# Redesigning a nanobody against a K Homology domain

The target is a K Homology domain-containing protein from flowering plants (Mesangiospermae).

Target sequence: MYRGSQPAIITSTTVEVVVPRSLVPIIHGEDGACLKQIRQFSDAKITITEPKPGSAETVIIISGTPEQTHAAQSLIQAFVMSERESA

Starting nanobody, numbered sequentially rather than by an antibody scheme: QVQLQESGGGLVAAGGSLRLSCAASGNVLIILRAGWYRQAPGKERELVASIRRSGRTNYADSVKGRFTISRDNAKNTVYLAMASLKPEDTAVYYCAAEVIYRDSSTGRITISYDYWGQGTQVTVSS

Modelled complex:
């Protein structure tokens, strides 16, 4: 049983996901609405980094428990896949 | 468990209007994309209209200008407003959706693909 005088140390991991810059608008969504939902549903900390000049890619930094980071990655993939333009 | 429930079908005279609804239930967090399909007797099911989470829509050529797909994210509901109906629009209309839901048995966030409603009949009399 953990003593109440010390905060629990929760195992956290950080995952970096490299994505094409063109996907950032889909992941972010209008006024950040998609990103807010991804954070809310996964309970993960998510940062979309500013891409380096001239880079076609950007890095998304995801932190949390392994379950939280996996949920965030799955949600990002689902949002991207669902927004692909149909032929 | 996710369920899609269509409603709003019925009998209408040519030139008339109907509004179909498709409500998603079962701990659905978000509808990622949804579509209305229809199947007339002896024919294959065909896409009528689709809508993305972003609101982007796509329509079959046969219904453009007459049908409008829309969504209410707060109600997890997708609509098909059908106007200027023709006898050739007679079919069973099905809702299909890709959803994100929380599985009550595992507590995990799950993506459901290829989930369909039971269909609602639309009959347009000449």
């Amino acid at each position: 049983m953990y003593r109440g005088s010390q905060p629990a140390i929760i195992t956290s991991t950080t995952v970096e996901v490299v994505v094409p810059r063109s996907l950032v608008p889909i992941i972010h969504g209008e006024d950040g609405a998609c990103l807010k939902q991804i954070r809310q549903f996964s309970d993960a900390k998510i940062t979309i980094t500013e891409p380096k000049p001239g880079s076609a890619e950007t890095v998304i930094i995801i932190s949390g428990t392994p379950e939280q980071t996996h949920a965030a990655q799955s949600l990002i993939q689902a949002f991207v896949m669902s927004e692909r333009e149909s032929a | 468990q996710v369920q899609l429930q269509e409603s709003g079908g019925g009998l209408v005279a040519a030139g008339g209007s109907l509004r179909l609804s498709c409500a998603a239930s079962g701990n659905v967090l978000i509808i990622l994309r949804a579509g209305w399909y229809r199947q007339a007797p002896g024919k294959e099911r065909e896409l009528v209209a689709s809508i993305r989470r972003s609101g982007r829509t796509n329509y079959a050529d046969s219904v453009k200008g007459r049908f409008t797909i829309s969504r209410d994210n707060a109600k997890n509901t997708v609509y098909l407003a059908m106007a200027s109906l023709k006898p050739e629009d007679t079919a069973v209309y099905y809702c299909a959706a890709e959803v994100i839901y929380r599985d009550s048995s595992t507590g995990r966030i799950t993506i459901s693909y290829d989930y369909w409603g039971q269909g609602t009949q639309v009959t347009v009399s000449s």

Every structure and outcome here is a computed prediction, with no assay behind it.

## 1. L32->D/D114->K

The L32->D/D114->K mutant is predicted to bind better than the starting design and becomes the parent sequence, the base for further mutants until one beats it. In CDR1, L32 rested against target F79 and S82, whereas aspartate hydrogen-bonds to S82. Position 114 in CDR3 has no stable contact either way. The pose shifts too, and neither replacement can take sole credit.

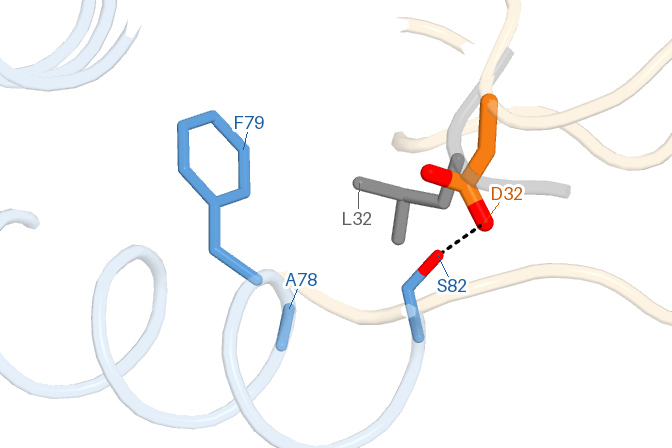
L32->D, with the old side chain gray, the new one orange and target A78, F79 and S82 blue. These views use one predicted model apiece and draw its polar contacts as dashes; a bond that most other predictions lack is treated as absent in the text.

## 2. L29->N/I111->L

Modelling suggests that L29->N/I111->L loosens binding sharply. Binder L29 lay against target F41, and I111 against A78 and S82. The mutant cannot be placed reliably, though polar asparagine is plausibly a poor partner for an aromatic ring.

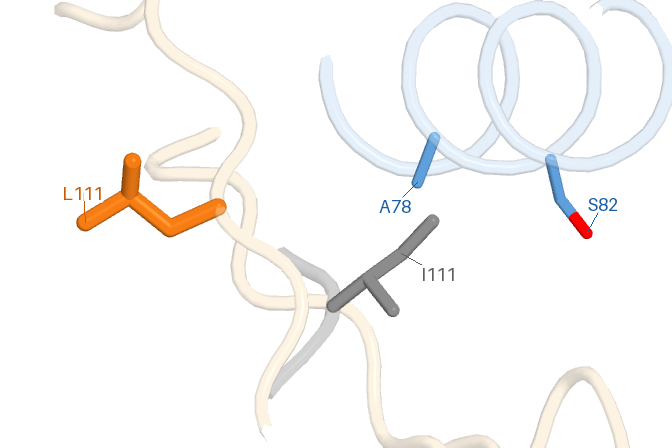
I111->L overlaid on the parent's pose, with target A78 and S82.

## 3. V28->D/E98->M

With V28->D/E98->M, binding is expected to decrease. Neither original residue has a lasting hold on the target, and the new pose is uncertain, so contacts do not explain the loss.

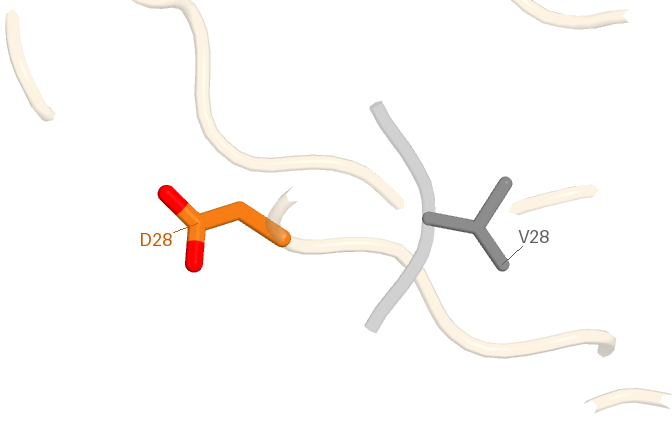
V28->D overlaid on the parent's pose, with no target residue near enough to draw.

## 4. D32->L/E98->M/I109->V

The binder carrying D32->L/E98->M/I109->V outperforms the parent sequence in predicted binding, and all three replacements stay. In a shifted pose, L32 trades aspartate's hydrogen bond for packing against target A78, F79 and S82, while M98 in CDR3 joins it at A78 and S82. Binder V109 keeps target L75 and gains F41, giving up A71 and a backbone hydrogen bond to S74. L32 and M98 may form a shared hydrophobic patch, which mutant 3, still carrying D32, could not.

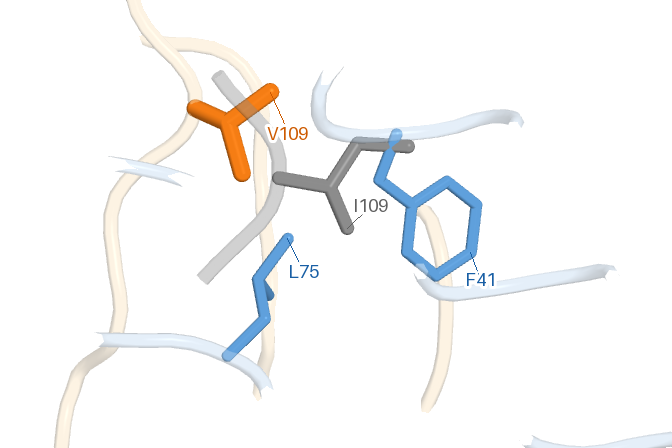
I109->V near target F41 and L75, with the old binder overlaid on the new pose.

## 5. V28->D/V99->L

Modelled with the target, V28->D/V99->L seems no different as a binder and is set aside. D28 in CDR1 reaches target F41 while binder L29 loses it, perhaps an even trade. Position 99 has no stable contact before or after.

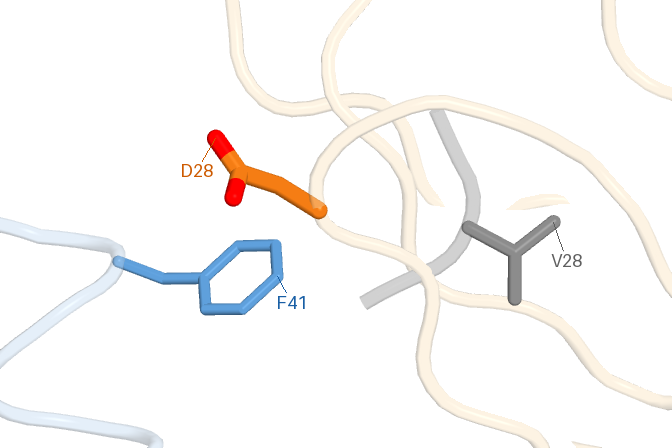
V28->D near target F41, with the old binder overlaid on the new pose.

## 6. M98->T/K114->W

Predicted binding for M98->T/K114->W is badly impaired, and no dependable pose emerges. Threonine may be too short to cover target A78 and S82 as methionine did, but the bulky tryptophan could also be responsible.

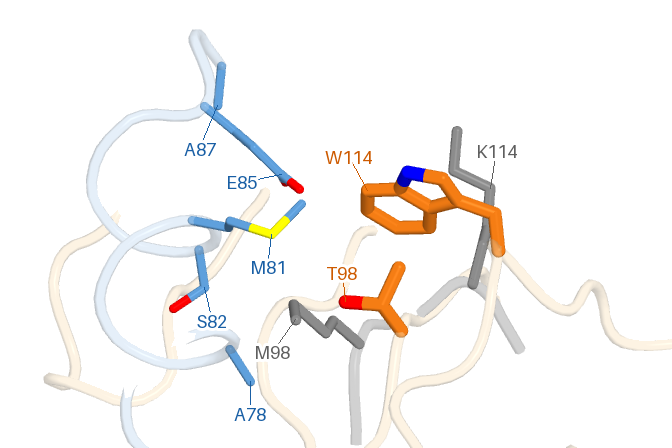
M98->T/K114->W with target A78, M81, S82, E85 and A87.

## 7. R52->P/V99->L

The R52->P/V99->L mutant is predicted to bind better and becomes the parent sequence. P52 still leans on target E83, without arginine's hydrogen bond to its backbone, and L99 makes no lasting contact. Nothing new at the interface explains the gain, though proline might stiffen CDR2 in a useful shape.

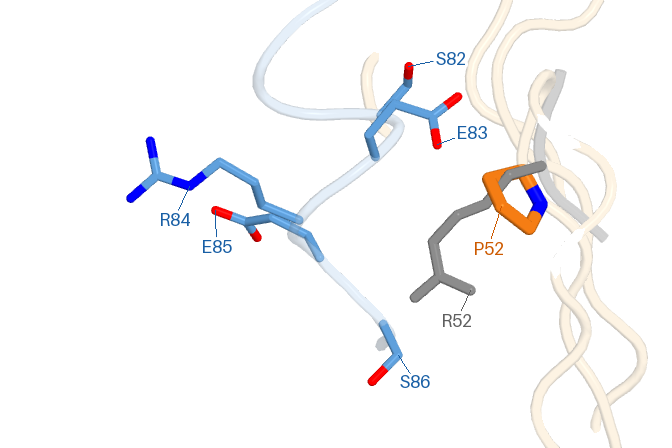
R52->P beside the target stretch from S82 to S86.

## 8. V28->D/R33->K

The modelled complex suggests that V28->D/R33->K leaves binding about the same, so the parent sequence stands. D28 again takes over target F41 from binder L29. In CDR1, K33 still touches target S82 but lacks arginine's hydrogen bonds to the S82 and E85 backbone, so those bonds may be dispensable.

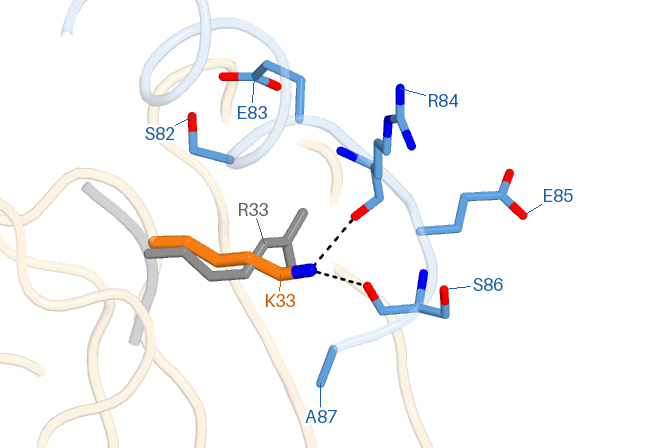
R33->K beside the target stretch from S82 to A87.

## 9. S54->W/I111->T

With S54->W/I111->T, binding is expected to fall steeply. W54 in CDR2 reaches target I26, G29 and C34 but sacrifices serine's side-chain hydrogen bond to E83. In CDR3, I111 covered target S74, L75 and A78, whereas smaller, polar threonine only grazes A78. The new packing apparently cannot repay these losses.

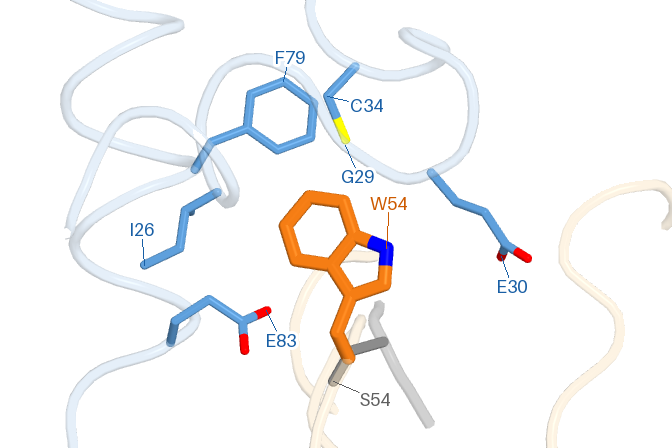
S54->W with target I26, G29, C34 and E83.

## 10. V109->P/Y113->W

The binder carrying V109->P/Y113->W roughly matches the parent sequence in predicted binding and is not kept. Proline preserves valine's contact with target F41, and W113 adds target Q77 to A78 and M81. Lost packing at binder L32 and R33 may offset the larger ring's reach.

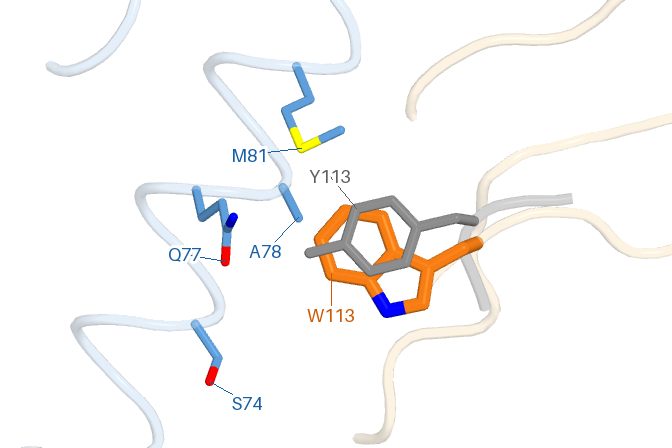
Y113->W with target S74, Q77, A78 and M81.

## 11. L32->K/V109->I

In the model, L32->K/V109->I looks like a much weaker binder, with no trustworthy pose. L32 sat against target A78, F79 and S82, and V109 against F41. Since aspartate was tolerated at 32 earlier, lysine's length or positive charge may matter more than polarity itself. I109 could also contribute.

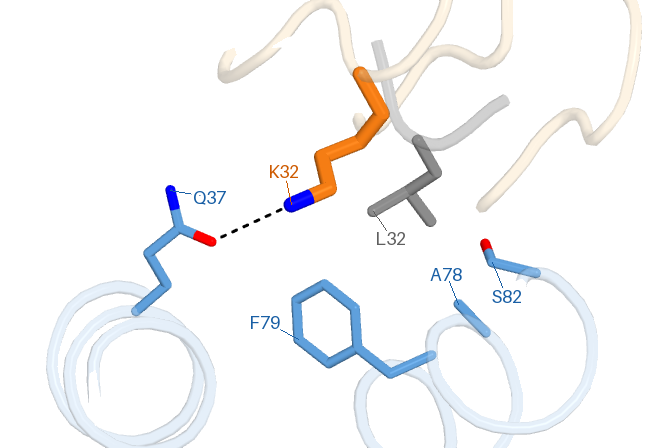
L32->K with target Q37, A78, F79 and S82.

## 12. L32->M/N58->R/I111->L

Computed binding for L32->M/N58->R/I111->L is impaired. M32 keeps leucine's partners, and R58 in CDR2 loses only a faint touch on target S86. L111 retains target A78 but exchanges S74 and L75 for Q77, hinting that side-chain branching matters against this helix.

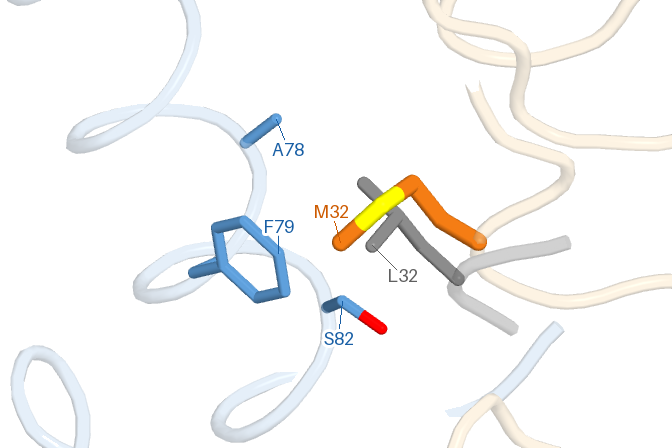
L32->M with target A78, F79 and S82.

## 13. V109->I/K114->Y

The V109->I/K114->Y mutant is predicted to bind far worse. I109 adds target L75 to F41, while Y114 loses lysine's glancing contact with target A87. These local changes hardly explain the drop. It may instead reflect lost hydrogen bonds from binder R33 and R53 to target E85 and E83.

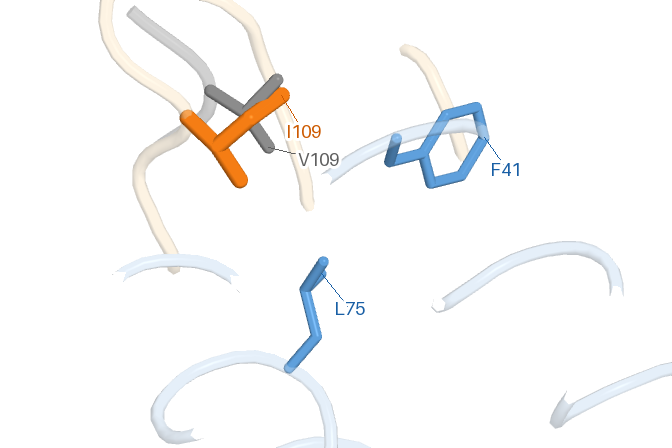
V109->I with target F41 and L75.

## 14. R53->Q/I100->K

Modelling suggests that R53->Q/I100->K greatly loosens binding, leaving the pose unresolved. R53 in CDR2 hydrogen-bonded to target Q37 and E83 and lay against F79. I100 in CDR3 nestled among target F41, L75 and F79, an oily patch where lysine's charge would probably be costly.

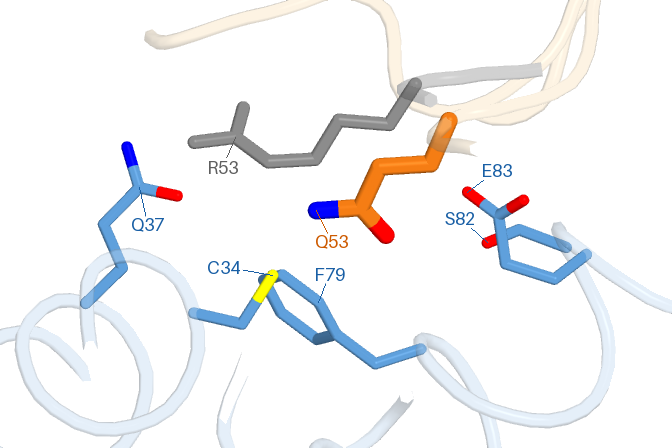
R53->Q overlaid on the parent's pose, with target Q37, F79 and E83.

## 15. I111->V/Y113->A

With I111->V/Y113->A, binding is expected to drop sharply. V111 holds target A78 but loses S74 and L75, and A113 gives up tyrosine's contacts with target A78 and M81. Shrinking both side chains likely leaves too little of CDR3 against the helix.

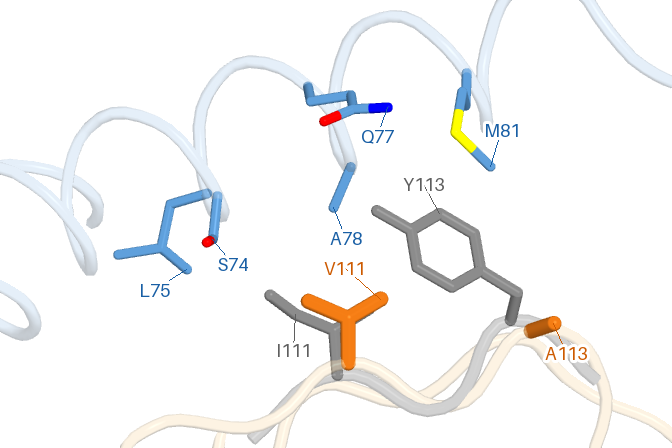
I111->V/Y113->A with target S74, L75, A78 and M81.

## 16. I30->T/I100->L

The binder carrying I30->T/I100->L underperforms the parent sequence in predicted binding. T30 in CDR1 lets go of target F41, while L100 keeps target F41 and L75 but loses F79. Reduced cover on either aromatic ring could account for the decline.

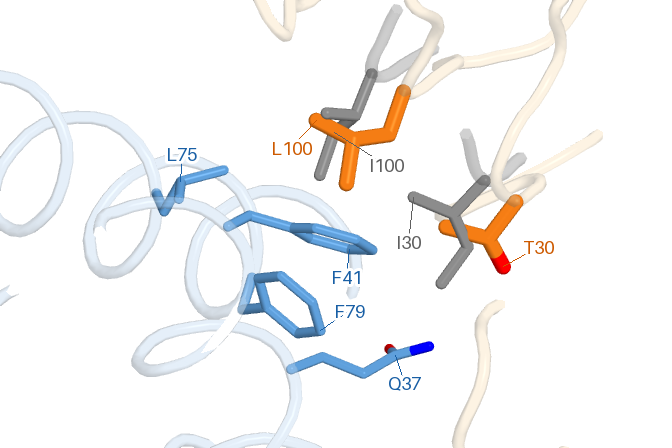
I30->T/I100->L with target Q37, F41, L75 and F79.

## 17. S54->N/I111->T

Modelled in the complex, S54->N/I111->T seems a weaker binder. N54 only brushes target E83, losing serine's hydrogen bonds, and T111 again misses target S74 and L75. A polar anchor and a hydrophobic one weaken together, so either may be the cause.

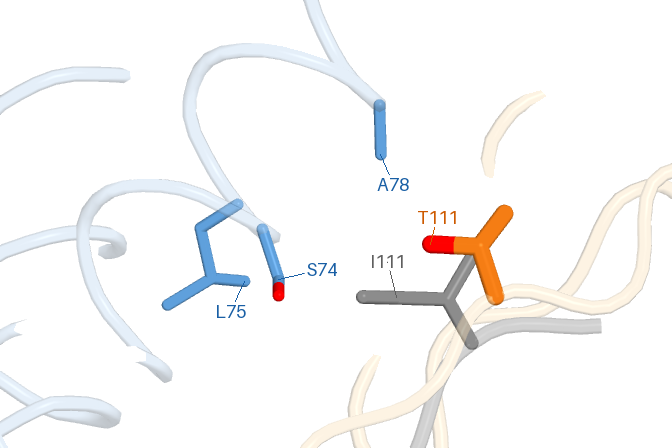
I111->T with target S74, L75 and A78.

## 18. I30->F/R108->K

Predicted binding for I30->F/R108->K is improved, making this the parent sequence. Where I30 touched only target F41, phenylalanine spans C34, Q37, F41 and F79. K108 in CDR3 loses arginine's salt bridge to target E67, and binder R53 loses its hydrogen bond to Q37. Broader aromatic packing plausibly outweighs both, though neither replacement is tested alone.

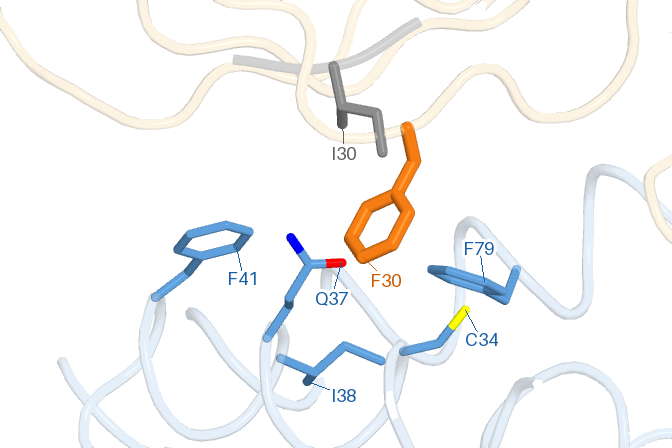
I30->F with target C34, Q37, I38, F41 and F79.

## 19. R33->F/S50->D

The R33->F/S50->D mutant is predicted to bind far worse. F33 lies against target S82, E85 and S86 but cannot make arginine's hydrogen bonds to the target backbone. Lysine managed without them in mutant 8, so ring bulk or lost positive charge seems a likelier problem. D50 in CDR2 gains only a faint contact with target S86 and may be repelled by the nearby glutamates.

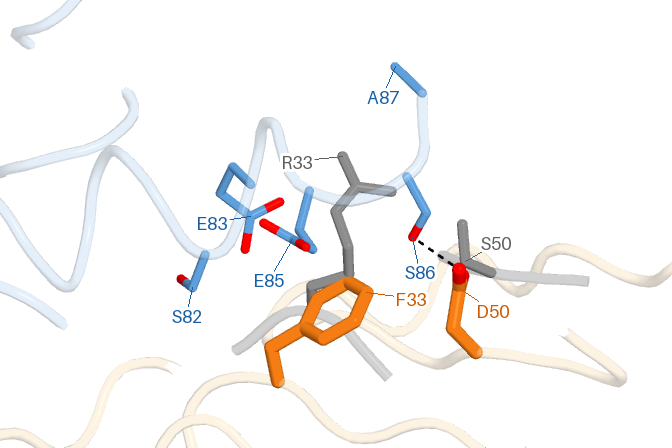
R33->F/S50->D with target S82, E83, E85 and S86.

## What this target wants from a binder

Mutant 18 is the best design, predicted to bind far better than the start. It carries I30->F/R52->P/E98->M/V99->L/R108->K/I109->V/D114->K, with position 32 back at leucine.

Final sequence: QVQLQESGGGLVAAGGSLRLSCAASGNVLFILRAGWYRQAPGKERELVASIPRSGRTNYADSVKGRFTISRDNAKNTVYLAMASLKPEDTAVYYCAAMLIYRDSSTGKVTISYKYWGQGTQVTVSS

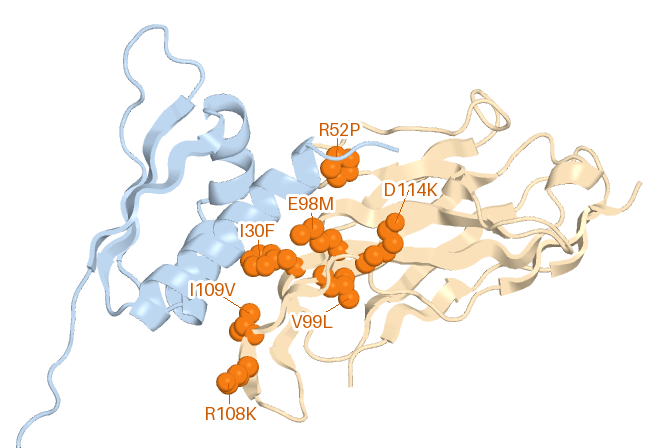
The final complex, with the target pale blue, the binder pale orange and side chains that differ from the start as orange spheres.

The predictions favor broad hydrophobic cover of the target's helices around F41, L75, A78 and F79. On the binder, that means an aromatic ring at 30, leucine at 29 and 32, methionine at 98, isoleucine at 100 and 111, and compact valine or proline at 109. A large aromatic at 113 extends the cover to target M81.

Toward the target's acidic end, they favor serine at binder 54 to hydrogen-bond with E83, supported by binder P52 and R53, and a positive side chain at 33.

Because replacements always come in groups, the warnings are tentative. The predictions argue against lysine at binder 32 or 100, smaller side chains at 111 and 113, larger ones at 54, and aromatics at 33 or 114.